Interviewer: What is the target, and where does the binder sit?

Designer: It is a thiamine-binding protein domain-containing protein from Bacillota. The site spans two helical stretches and an adjoining loop, and the binder, a 92-residue minibinder, meets it with its second and third helices. Every structure and outcome here is computed, with nothing measured in a lab.

Interviewer: The target sequence is: MTKINASIAVQVLPMTADKEDIIRIVDHVIAYIEASGVTYQVGAFESTLEGDYDKLMTVLKALPLVAAEITDIPVMLYTKINMVPNGEVLTIAQKTDKYL

The starting binder is: SRQKELVDELKRLASDGEVTLAELKRLAKRASKAFSRIIYKYGNKRAKEALVRLSPAIVEAESESDKERVKTALFEFLDAVEPLLDELEAAQ

Predicted structure:
Amino acid sequence: MTKINASIAVQVLPMTADKEDIIRIVDHVIAYIEASGVTYQVGAFESTLEGDYDKLMTVLKALPLVAAEITDIPVMLYTKINMVPNGEVLTIAQKTDKYL
Amino acid sequence: SRQKELVDELKRLASDGEVTLAELKRLAKRASKAFSRIIYKYGNKRAKEALVRLSPAIVEAESESDKERVKTALFEFLDAVEPLLDELEAAQ
């Protein structure tokens, strides 16, 4: 049973102006997020992940390392963390479904 | 071609019975960096999925007991890359 006590926003920004490199690196990181099995949604600026806090931190820690496996270009990682110690966060679906 | 020579070299080095985990991770990173642009620009589903699986195998490997998992992921990746290189060379 998946505990949804946390939600994070993540943005991996390759420090390059080369759009093909940006897309390649960002797509690779997103593919890793998908393979991790966490619930996620890709946005225009950032991806939103939700689930168990410890699982999300494991994924978060890995994001720049995963990028580094395919590039020597420096990356910035921006993140926002929302955690409810004894409860659940509003889910992606709860926040967004009525606007779809 | 230079790229196919690299595939052959990486397979040879990774097949060495004395290869360490650290060496194997270096070979896997070299493979990933060498082919990621081709894969994301021209790659098929097999090659992209193999690259995606290789990254966590490298990142999560911490001890010699992880060596076979990294080697398996690396060979799956190189086996997926090779026919893609054949296709690109034939198109030229």
């Amino acid at each position: 049973m998946t505990k949804i006590n946390a939600s994070i926003a993540v943005q991996v920004l390759p420090m390059t102006a080369d759009k093909e490199d940006i897309i390649r690196i960002v797509d690779h990181v997103i593919a890793y997020i998908e393979a991790s099995g966490v619930t996620y949604q890709v946005g225009a600026f950032e991806s939103t992940l939700e689930g168990d806090y410890d699982k999300l931190m494991t994924v978060l820690k890995a994001l720049p390392l995963v990028a580094a496996e395919i590039t020597d270009i420096p990356v910035m990682l921006y993140t926002k963390i929302n955690m409810v110690p004894n409860g659940e966060v509003l889910t992606i679906a709860q926040k967004t479904d009525k606007y779809l | 071609s230079r790229q196919k020579e690299l595939v052959d070299e990486l397979k040879r080095l990774a097949s060495d019975g004395e290869v360490t985990l650290a060496e194997l991770k270096r070979l896997a990173k070299r493979a990933s960096k060498a082919f990621s642009r081709i894969i994301y620009k021209y790659g098929n589903k097999r090659a992209k999925e193999a690259l995606v699986r290789l990254s966590p195998a490298i990142v999560e490997a911490e001890s010699e007991s992880d060596k076979e998992r990294v080697k398996t992921a690396l060979f799956e990746f190189l086996d997926a890359v090779e026919p893609l290189l054949d296709e690109l060379e034939a198109a030229q």

Does swapping binder Ile58 to Ser weaken the interaction?

Designer: No, the predicted interaction tightens greatly, and this variant becomes the parent sequence, the one we build on. On helix 3, isoleucine merely rests against target Glu69, whereas serine hydrogen-bonds to it. A small hydroxyl probably suits that carboxylate better than a hydrocarbon does. Elsewhere, binder Lys33 gains contact with target Thr71, and binder Ser36 loses its hydrogen bond to the backbone of target Ile70.

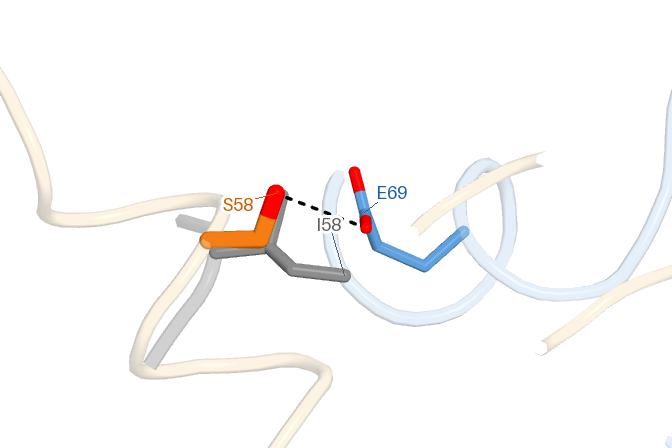
Ile58 to Ser beside target Glu69, with the old side chain gray, the new one orange and the target blue. Throughout, dashed lines are the polar contacts of just the one model drawn; the description keeps to bonds found in a majority of the models.

Interviewer: Relative to the parent sequence, is the Lys33 to Tyr variant tighter or looser?

Designer: Looser, by prediction, so lysine stays. From helix 2, it lies along target Glu69 through Asp72 and forms a salt bridge with Asp72. Tyrosine touches only Thr71 and Asp72, and binder Lys29 loses contact with target Glu69. A neutral ring seems a poor substitute for a positive charge on this acidic patch.

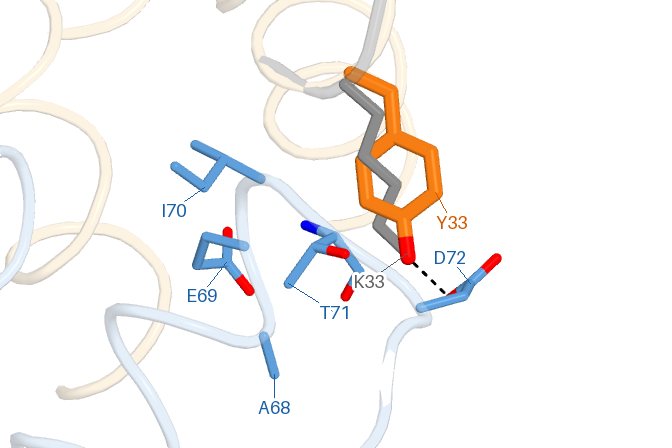
Lys33 to Tyr, with target residues Ala68 through Asp72.

Interviewer: Does Lys33 to Asn weaken or strengthen the grip?

Designer: It weakens the modelled grip and is dropped. Short, neutral asparagine hardly reaches the stretch that lysine covers. Binder Lys29 shifts from target Glu69 to bond with the target's Asp72 and Ala68 backbone, but binder Ser58 loses its hydrogen bond. Both swaps suggest that position 33 benefits from reach combined with positive charge.

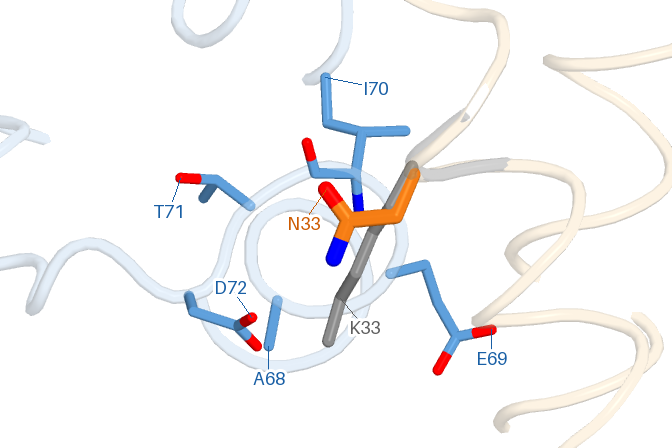
Lys33 to Asn, with target residues Ala68 through Asp72.

Interviewer: If the binder carried Arg53 to Met and Glu76 to Ala, would binding get stronger?

Designer: No, it is expected to stay about the same, and neither swap is kept. These positions, on helices 3 and 4, have no lasting contact with the target before or after.

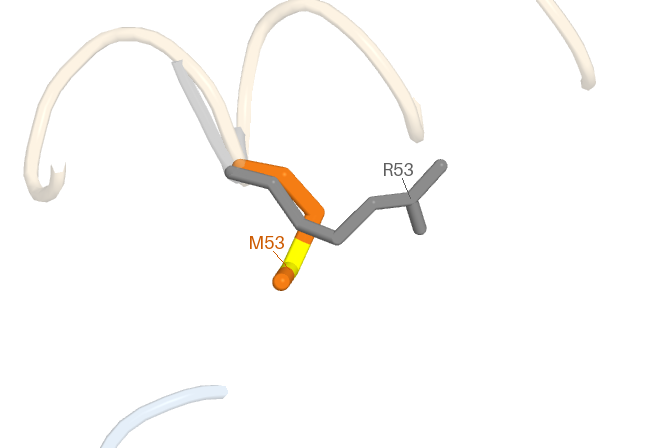
Arg53 to Met, with no target residue near enough to draw.

Interviewer: With Leu51 to His and Val59 to Asn, does the binder become less sticky?

Designer: Yes, far less sticky in the prediction, so the parent sequence stands. Both sit on helix 3. Leu51 touches target His28 and Ile70, while histidine keeps only His28. Val59 nestles against target Leu65, Val66 and Glu69, while asparagine holds on to nothing. Neighboring contacts rearrange too. Polar groups probably suit these largely greasy spots poorly, though the blame cannot be divided between the swaps.

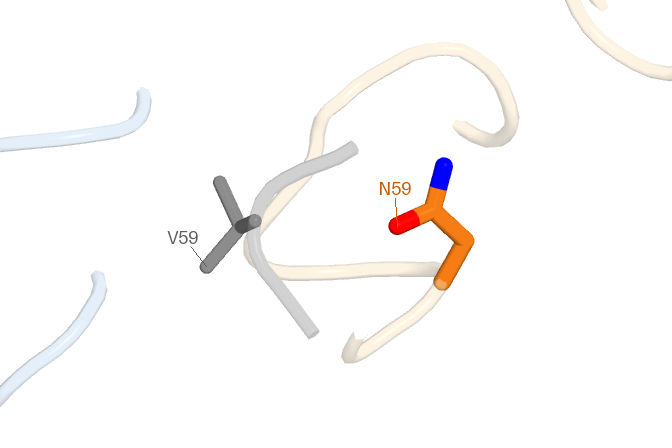
Val59 to Asn, with the old binder laid onto the new pose and no target residue near enough to draw.

Interviewer: Would it bind better or worse after Asp8 to Ala and Ser58 to Ile?

Designer: Much worse, the prediction says, and both are discarded. Position 8, on helix 1, makes no stable target contact either way. Isoleucine at 58 gives up the hydrogen bond to target Glu69, although binder Ser36 regains its bond to the target backbone. Undoing the earlier gain is the likely cause.

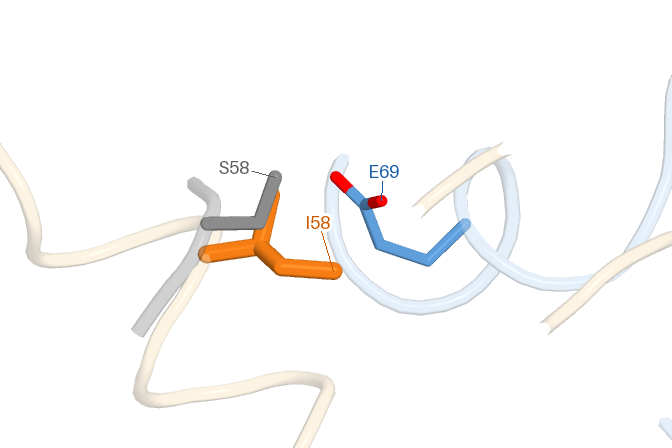
Ser58 to Ile beside target Glu69.

Interviewer: Does Val59 to Leu weaken the interaction?

Designer: Yes, it sharply weakens the computed interaction, so valine stays. Leucine touches the same target residues, Leu65, Val66 and Glu69, but binder Ser58 loses its bond to Glu69. The extra bulk may disturb that neighboring bond, so being hydrophobic appears insufficient here.

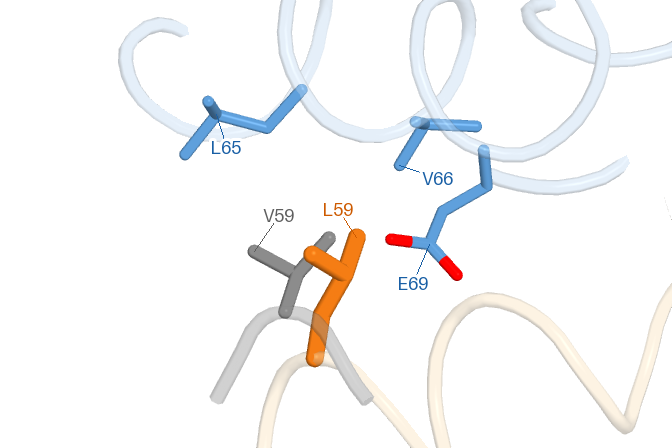
Val59 to Leu, with target Leu65, Val66 and Glu69.

Interviewer: Is the variant with Ile38 to Val and Ser58 to Ile tighter or looser than the parent sequence?

Designer: Far looser, as modelled, and it is set aside. Neither residue at 38, on helix 2, engages the target consistently. Position 58 again trades its hydrogen bond to target Glu69 for simple contact, which probably explains the drop.

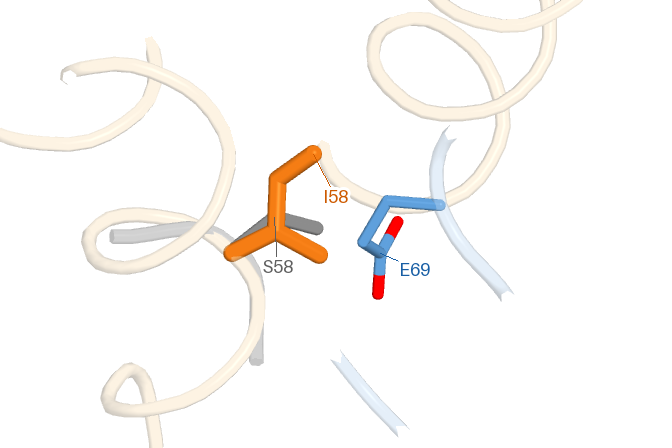
Ser58 to Ile, shown with target Glu69.

Interviewer: Does Asp8 to Ala alone weaken or strengthen the grip?

Designer: Neither; the predicted grip is essentially unchanged, and aspartate stays. Neither side chain settles against the target. That points to Ser58 to Ile as the costly swap when the two came together.

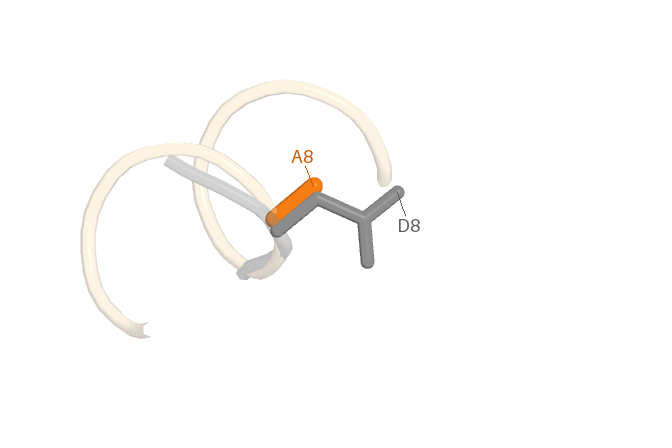
Asp8 to Ala, with no target residue close enough to show.

Interviewer: Would binding get stronger with Tyr40 to Arg and Ser58 to Thr?

Designer: No, it is predicted to weaken instead, so neither is kept. Tyr40, on helix 2, lies against target Arg24, Asp27 and His28 and hydrogen-bonds to His28. Arginine touches target Ile23 and Arg24 and forms a salt bridge with Asp27, but leaves His28. Threonine, despite its hydroxyl, meets target Glu69 without a hydrogen bond, and binder Leu51 loses target Ile70. Either swap could be responsible.

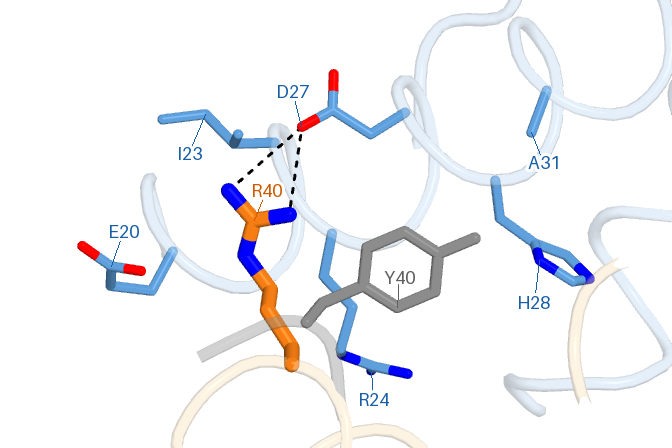
Tyr40 to Arg, with target residues including Ile23, Arg24, Asp27 and His28.

Interviewer: With Glu49 to Lys and Pro56 to Lys, does the binder become less sticky?

Designer: No, it is predicted to become stickier, and both swaps enter the parent sequence. On helix 3, Pro56 touches target Tyr32, while lysine also reaches Ala35. Binder Val52 gains target His28, and binder Val59 gains target Ala62. Removing proline may let the helix sit more snugly. Position 49 has no persistent contact either way, but its charge reversal could suit this acidic site, so neither swap gets sole credit.

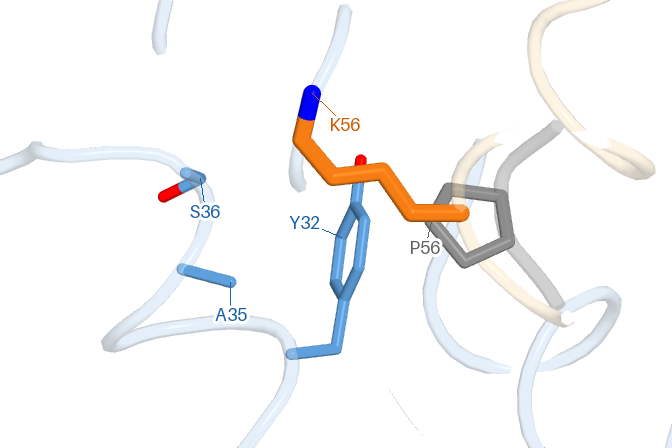
Pro56 to Lys, with the target's Tyr32, Ala35 and Ser36.

Interviewer: Would it bind better or worse after Ser55 to Val?

Designer: Worse, going by the prediction, so serine stays. From helix 3, it hydrogen-bonds to target His28 and touches Glu69. Valine touches both, plus target Val66, but cannot make that bond. Binder Ser58 also loses its bond to Glu69, even as binder Lys29 gains a salt bridge there. The lost hydrogen bonds seem to outweigh the additions.

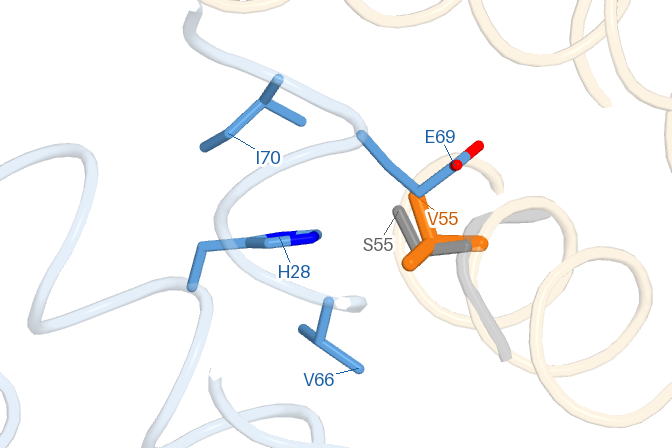
Ser55 to Val, with target His28, Val66, Glu69 and Ile70.

Interviewer: Does Arg37 to Val weaken the interaction?

Designer: No, the modelled interaction is essentially unaffected, and the parent sequence stands. Arg37, on helix 2, forms a salt bridge with target Asp21 but also presses against the target's positive Arg24. Valine keeps only the Arg24 contact. Losing an attraction and a repulsion together may roughly cancel.

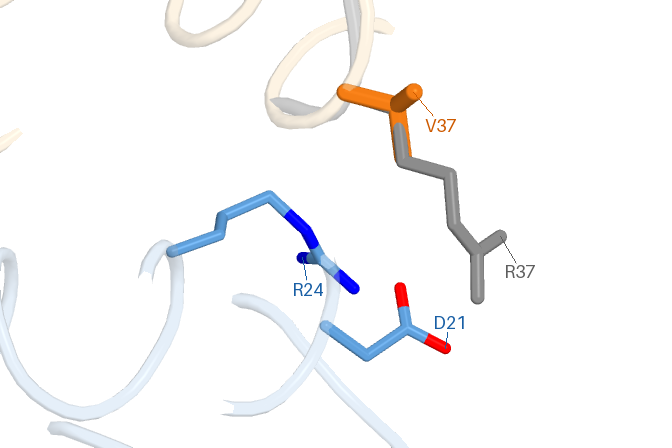
Arg37 to Val, with target Asp21 and Arg24.

Interviewer: Is the variant with Ser32 to Asp and Val52 to Ala tighter or looser?

Designer: Looser, as computed, and both are dropped. Ser32, on helix 2, just grazes target Glu69 and Ile70; aspartate leans on both, putting negative charge beside Glu69. Shrinking Val52, on helix 3, keeps target Ala31 but loses His28. The binder's Lys29 and Lys33 also lose Glu69, and its Tyr40 loses the bond to His28. Repulsion, poorer packing or both could be at work.

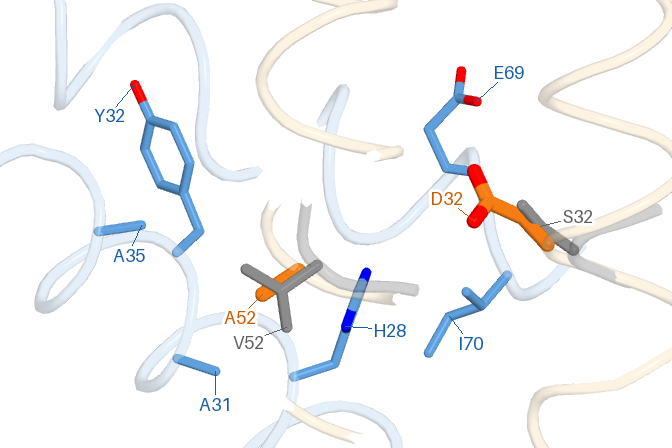
Val52 to Ala and Ser32 to Asp, with target residues including His28, Ala31, Glu69 and Ile70.

Interviewer: Does Val52 to Ile weaken or strengthen the grip?

Designer: Neither; the expected grip is about the same, so valine remains. Both touch target His28 and Ala31. The extra carbon apparently fits without adding anything useful.

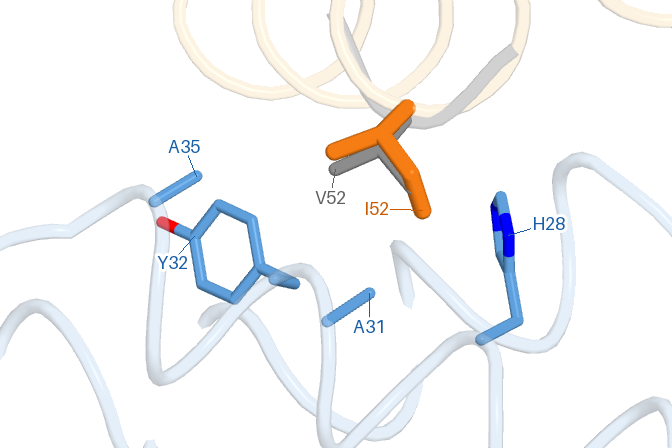
Val52 to Ile, with target His28, Ala31, Tyr32 and Ala35.

Interviewer: If the binder carried Arg37 to Asn and Ser55 to Tyr, would binding get stronger?

Designer: No, predicted binding weakens greatly, and the variant is discarded. In the parent sequence, Arg37 pairs with target Asp21 and Ser55 bonds to target His28. This variant cannot be placed reliably on the target, so no new contacts explain the result. Since position 37 tolerates valine, a bulky ring at 55 is my suspect, but that is an inference.

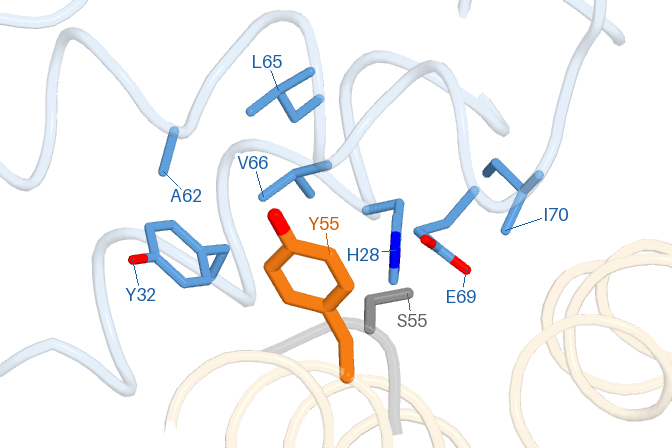
Ser55 to Tyr, with target residues including His28, Tyr32, Val66 and Glu69.

Interviewer: Which design comes out best overall?

Designer: The one carrying Ile58 to Ser, Glu49 to Lys and Pro56 to Lys. It is predicted to bind far better than the start, with a confidently modelled interface. Its sequence is: SRQKELVDELKRLASDGEVTLAELKRLAKRASKAFSRIIYKYGNKRAKKALVRLSKASVEAESESDKERVKTALFEFLDAVEPLLDELEAAQ

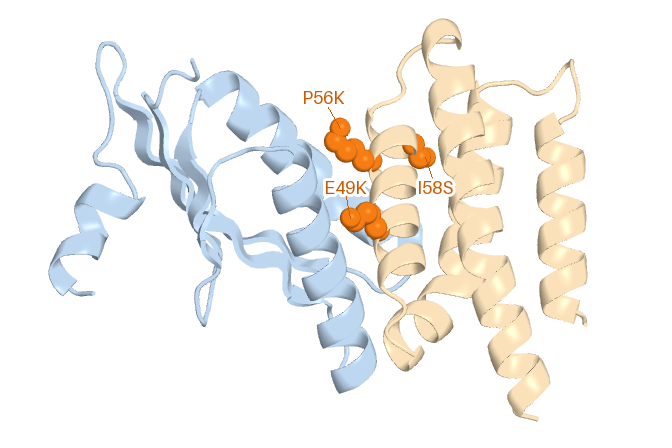
The whole final complex, with the target pale blue, the binder pale orange and side chains that differ from the start as orange spheres.

Interviewer: So what does this target want from a binder?

Designer: On helix 3, the predictions favor small hydrogen-bonding side chains: Ser58 for target Glu69 and Ser55 for target His28. Around them they favor well-fitted hydrophobics, with valine at 59 against target Leu65 and Val66, and valine or isoleucine at 52. On helix 2, they favor a long, positive residue at 33 for target Asp72.

The best design also keeps Tyr40 and Leu51 against target His28 and carries lysines at 49 and 56, though the evidence for these comes only from paired swaps. Binder positions 8, 37, 53 and 76 look more forgiving.

The predictions argue against isoleucine at 58, extra bulk at 55 or 59, and losing the charge at 33. Less certainly, they discourage polar residues at 51 and 59, and an acid at 32 beside target Glu69.